The target is hydroxymyristoyl-ACP dehydratase from Thiodictyon.

Target sequence: MSGAGGFVIPGRHPALAGHFPNLPVVPGSLILEQVLAAWDGPFYALAFAKFHAPLSPNEPVQVRFEPPAGGAARADGLVAFRCLRANELICSGLIRVAPAQ

Starting antibody Fv, numbered sequentially along each chain: VH: EVQLQESGPSLVKPSQTLSLTCSVTGDSPTSRSWSWIRKFPGNKLEYMGYISPTGGAYYHPSLKSRISITRDTSKNQHYLQLSSVTTEDTATYYCANAQLFYWGEGTLVTVSA VL: DIVLTQSPATLSVTPGDSVSLSCRASQSMESMVHWYQQKSHESPRLLIKYATTRMSGIPSRFSGSGSGTDFTLSINSVETEDFGMYFCQQKQFYWTTFGGGTKLEIK

All structures and outcomes here are computed predictions that have not been tested by experiment.

The first design combines heavy-chain S52T in CDR-H2 with light-chain Q92M in CDR-L3, and is predicted to be beneficial. Threonine keeps the serine's hydrogen bond to target E33 and, with an extra methyl group, also packs against that helical residue. Methionine retains the contact with target V8, adds a backbone hydrogen bond to it, and reaches target P60. Both swaps plausibly improve nonpolar packing, though neither is tested alone. This design becomes the incumbent.

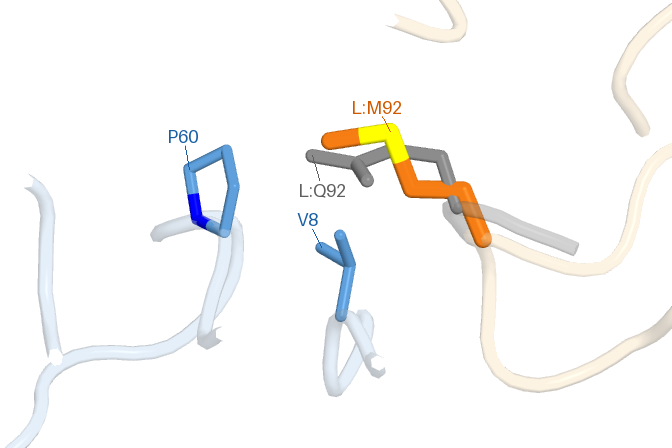
Light-chain Q92M beside target V8 and P60, with the old side chain gray, the new one orange and target residues blue. Here and below, any dashes link polar atoms that lie close in one sampled model; only those that persist from model to model count as bonds in the text.

Heavy-chain T30A in CDR-H1 is predicted to be neutral. Threonine rests against target P42 and Y44, whereas alanine makes no stable contact. Heavy-chain R32 gains a salt bridge to target D40, so the lost packing may be either minor or offset. The incumbent is retained.

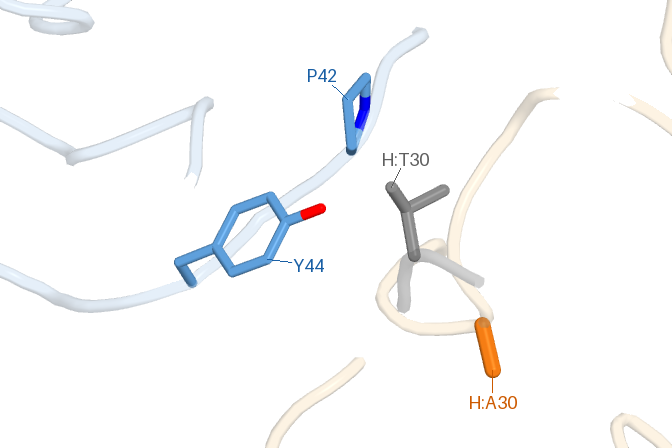
Heavy-chain T30A with target P42 and Y44.

The calculation strongly disfavors heavy-chain P53T in CDR-H2 together with heavy-chain Y102H in CDR-H3. In the incumbent, P53 lies against hydrophobic target L36 and F43, and Y102 hydrogen-bonds to target D40. The variant cannot be placed reliably, so its contacts are unknown. Threonine is more polar and flexible than proline, and histidine is shorter than tyrosine; either could be responsible. Both swaps are dropped.

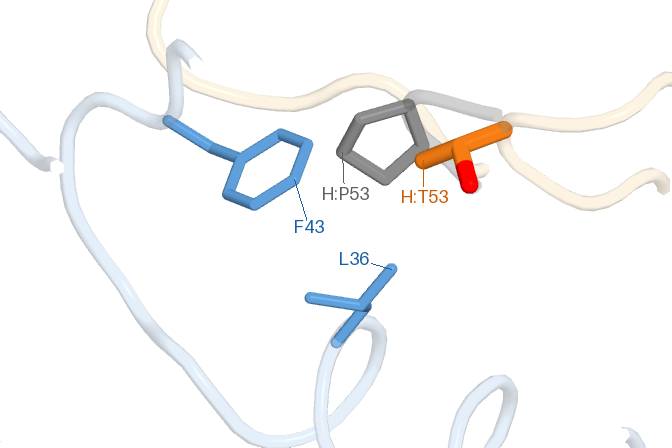
Heavy-chain P53T with target L36 and F43.

Pairing heavy-chain R32L in CDR-H1 with heavy-chain Y50F in CDR-H2 is expected to hurt severely. R32 normally packs against target G41, while Y50 hydrogen-bonds to target Q34 and contacts target A37. Leucine removes a positive charge near target D40, and phenylalanine lacks the hydrogen-bonding hydroxyl. The model finds no dependable binding mode, and the two effects cannot be separated. The incumbent stands.

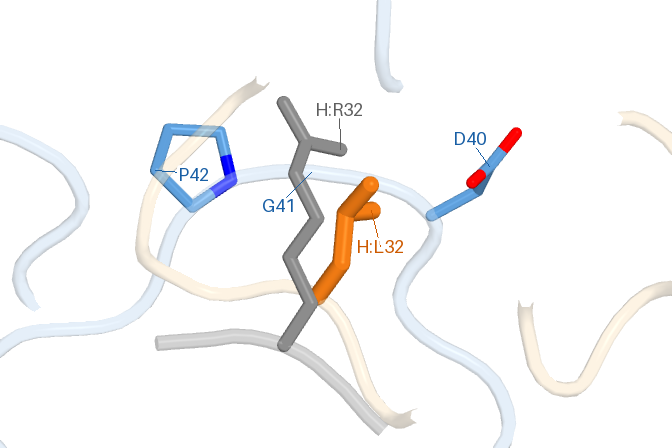
Heavy-chain R32L, laid onto the earlier design's pose, with target D40, G41 and P42.

Heavy-chain Y50F with light-chain E30P in CDR-L1 is predicted to be deleterious. The swaps remove the groups that hydrogen-bond to target Q34 and Q62, respectively, and proline may also distort its loop. Placement is again uncertain. Both designs containing Y50F fare poorly, which suggests that the hydroxyl matters without proving it. Neither swap is kept.

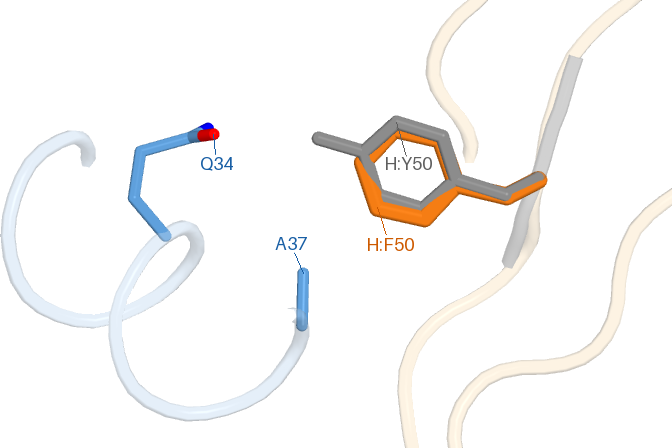
Heavy-chain Y50F, laid onto the earlier design's pose, with target Q34 and A37.

Heavy-chain S33I in CDR-H1 plus light-chain Y94L in CDR-L3 is disfavored by the calculation. S33 hydrogen-bonds to the backbone of target L36, a role that the bulkier, nonpolar isoleucine side chain cannot fill. Y94 packs against target P10 and H13, whose rings may suit an aromatic partner better than leucine. The variant's position is too uncertain to apportion the loss, and the incumbent remains.

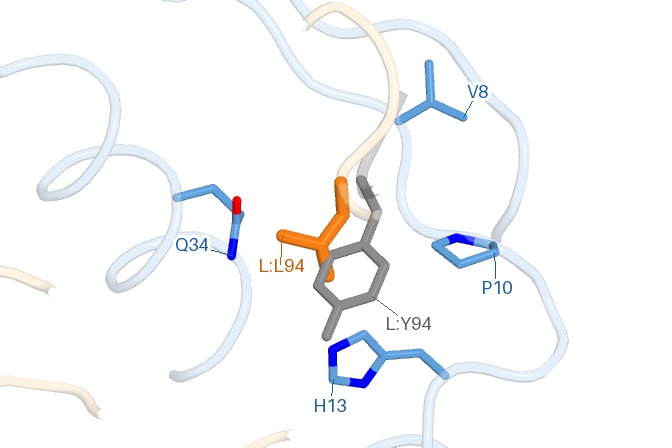
Light-chain Y94L with target V8, P10, H13 and Q34.

Heavy-chain S31L in CDR-H1 is expected to help substantially. Serine only grazes the target loop at G41, P42 and F43, whereas L31 forms a backbone-to-backbone hydrogen bond with F43. Because this bond does not involve the side chain, leucine probably acts by settling the CDR against the target. Heavy-chain T54 also gains packing on target E33, and light-chain Y50 on target G3. This design is the new incumbent.

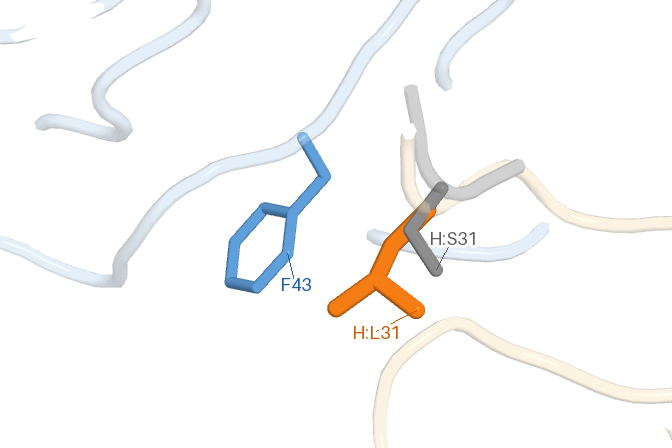
Heavy-chain S31L with target F43.

A design with heavy-chain P53Y and, in CDR-H3, heavy-chain F101K is predicted to be highly deleterious. Tyrosine may be too large for the space that proline fills against target L36 and F43. Lysine might appear to complement target D40, but it sacrifices the aromatic ring that packs there. No trustworthy arrangement emerges to distinguish these explanations, and both swaps are discarded.

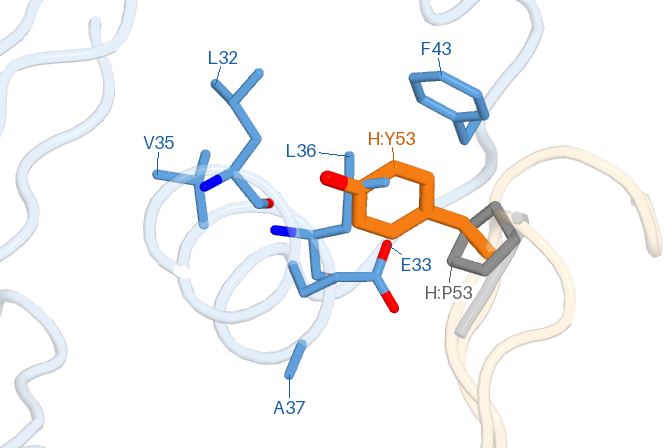
Heavy-chain P53Y, laid onto the earlier design's pose, with target L32, E33, V35, L36, A37 and F43.

On its own, heavy-chain N97G in CDR-H3 is expected to hurt. Asparagine hydrogen-bonds to target D40, while glycine has no lasting target contact. Nearby, heavy-chain Q99 shifts its hydrogen bond from the backbone of target A38 to that of A37. The amide probably both engages D40 and steadies this short loop, and N97 is retained.

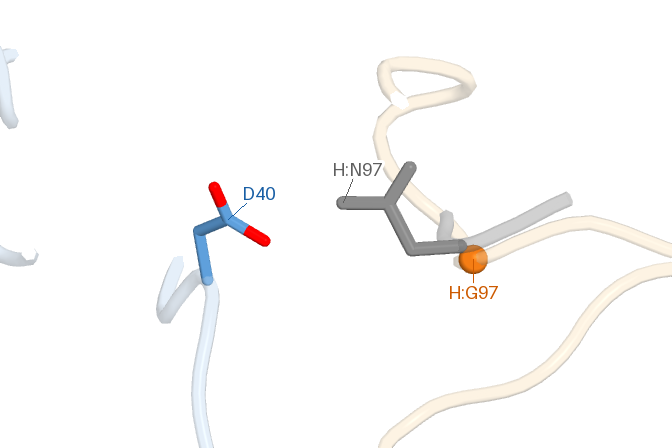
Heavy-chain N97G with target D40.

Heavy-chain R32K is strongly disfavored by the calculation. Arginine packs against target G41 and P42, but lysine only brushes G41. The bond between heavy-chain L31 and target F43 disappears, as does the packing of light-chain M92 on target P60 and light-chain Y94 on target H13. New contacts, including a salt bridge from light-chain E30 to target R64, do not compensate. Since charge is conserved, arginine's reach and flat guanidinium group appear to matter, a reading also consistent with the R32L design. The incumbent is unchanged.

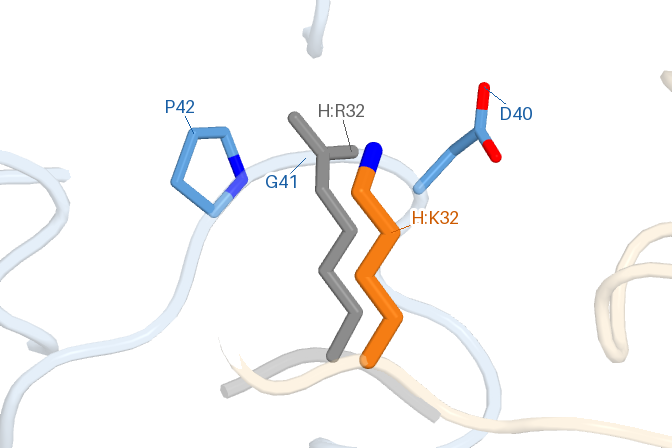
Heavy-chain R32K with target D40, G41 and P42.

The calculation favors light-chain S31D in CDR-L1. Serine has no consistent target contact, and aspartate lightly touches target M1 and S2. Attraction to the positively charged amino terminus is conceivable, but such slight contacts do not explain the gain. The swap is carried forward in a new incumbent.

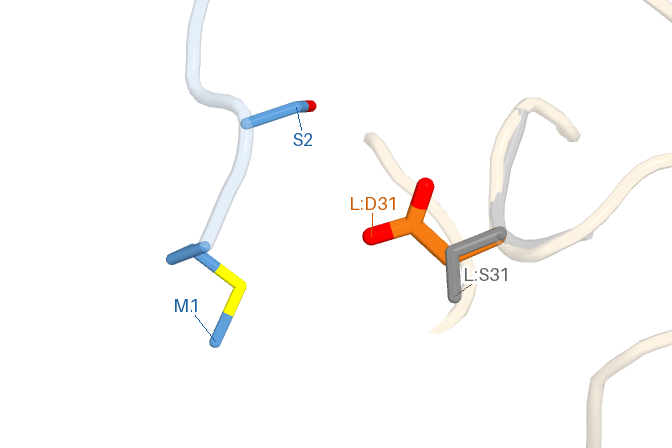
Light-chain S31D with target M1 and S2.

Heavy-chain A98R in CDR-H3, combined with light-chain M32L in CDR-L1, is expected to hurt considerably. Alanine just reaches target A37; arginine packs against it and makes a backbone hydrogen bond to target D40. However, heavy-chain S33 and Y58 lose their hydrogen bonds to target L36 and E33, and heavy-chain Q99 no longer packs on target A38. Light-chain L32 trades methionine's packing on target G5 for a glancing contact with A4. The large arginine may displace the heavy chain from the target helix. Neither swap is adopted.

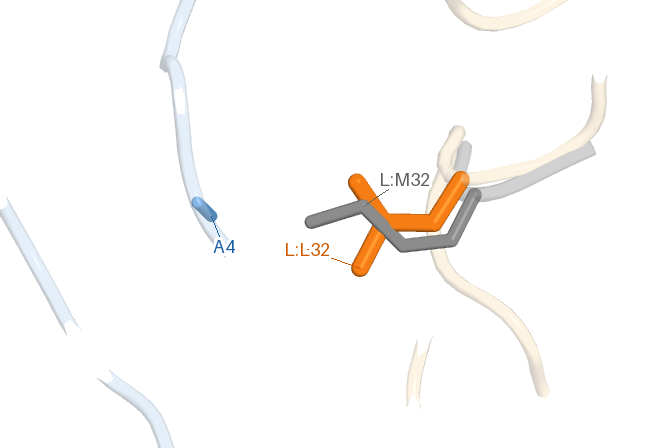
Light-chain M32L, with the old binder laid onto the new pose, beside target A4.

Light-chain E30S with light-chain M32L is predicted to make little difference. Serine gives up the hydrogen bond to target Q62, while leucine packs against target G5 and G6, where methionine contacts G5. The Q62 bond therefore looks dispensable, so any harm from the earlier E30P more likely reflects proline's backbone constraints. The incumbent stays.

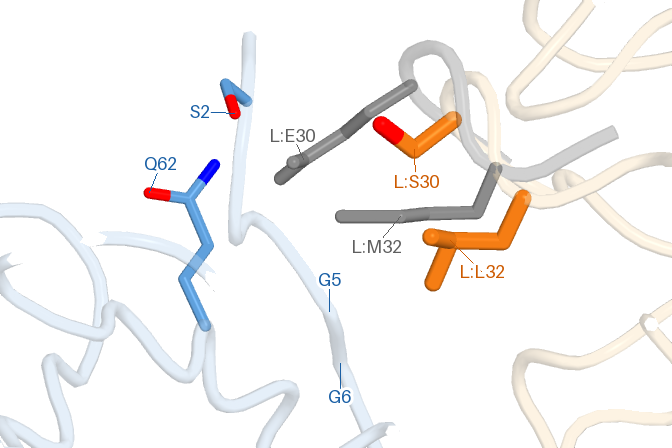
Light-chain M32L and E30S with target S2, G5, G6 and Q62.

For heavy-chain G56S in CDR-H2, the predicted effect is neutral. Both glycine and serine make only marginal contact with target E33, and the added hydroxyl finds no target partner. There seems to be room for a small side chain but no reward for it, so the swap is not retained.

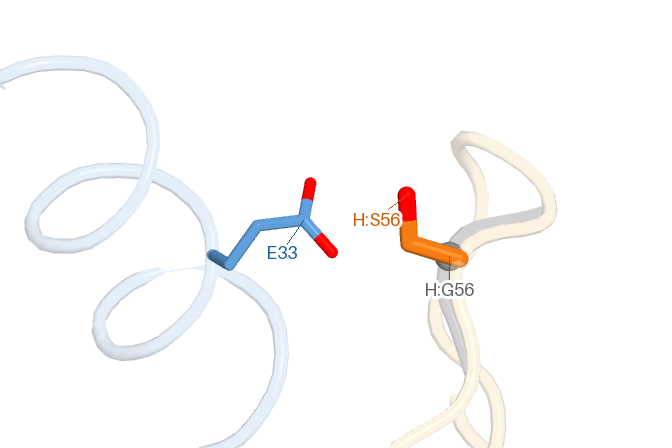
Heavy-chain G56S with target E33.

Heavy-chain G56S together with light-chain M32L is neither favored nor disfavored. S56 again skims target E33. Leucine replaces the packing on target G5 with a faint contact to G6, and light-chain Y94 gains packing on target P14. As G56S alone is neutral, M32L appears neutral too, which points to A98R as the main liability in its earlier pairing. The incumbent holds.

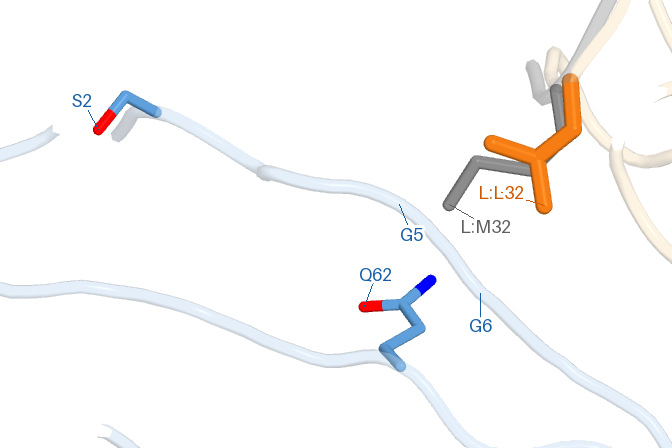
Light-chain M32L with target S2, G5, G6 and Q62.

The best design carries heavy-chain S31L and S52T and light-chain S31D and Q92M. It is strongly favored over the starting design by the calculation, although its interface is modelled with only moderate confidence.

Final sequence: VH: EVQLQESGPSLVKPSQTLSLTCSVTGDSPTLRSWSWIRKFPGNKLEYMGYITPTGGAYYHPSLKSRISITRDTSKNQHYLQLSSVTTEDTATYYCANAQLFYWGEGTLVTVSA VL: DIVLTQSPATLSVTPGDSVSLSCRASQSMEDMVHWYQQKSHESPRLLIKYATTRMSGIPSRFSGSGSGTDFTLSINSVETEDFGMYFCQQKMFYWTTFGGGTKLEIK

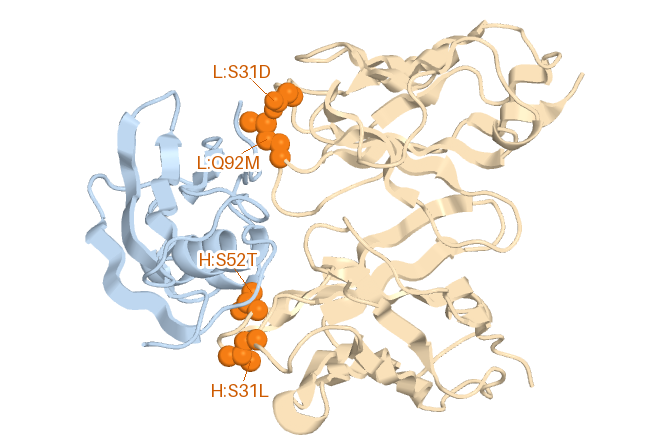
The final complex, with the target pale blue, the binder pale orange and side chains that differ from the start shown as orange spheres.

The predictions favor a binder whose heavy chain fits closely against the target helix around E33 to A38 and the following loop from D40 to F43. The clearest preferences on the heavy chain are leucine over serine at 31, arginine over lysine at 32, and asparagine over glycine at 97, facing target D40. The helix is met by hydroxyl-bearing heavy-chain S33, Y50, T52, T54 and Y58, the last three converging on target E33, while compact P53 covers target L36 and F43. Evidence for these positions comes only from paired swaps or modelled contacts.

On the light chain, the predictions favor aspartate at 31 and support hydrophobic or aromatic residues at 92 to 94, facing target V8, P10 and H13. Heavy-chain 30 and 56 and light-chain 30 and 32 tolerate the modest substitutions tried, with no gain. The calculations argue against replacing heavy-chain R32 or stripping the side chain from N97 and, less directly, against adding bulk at heavy-chain 53 or 98 or removing the hydroxyls at heavy-chain 33 and 50.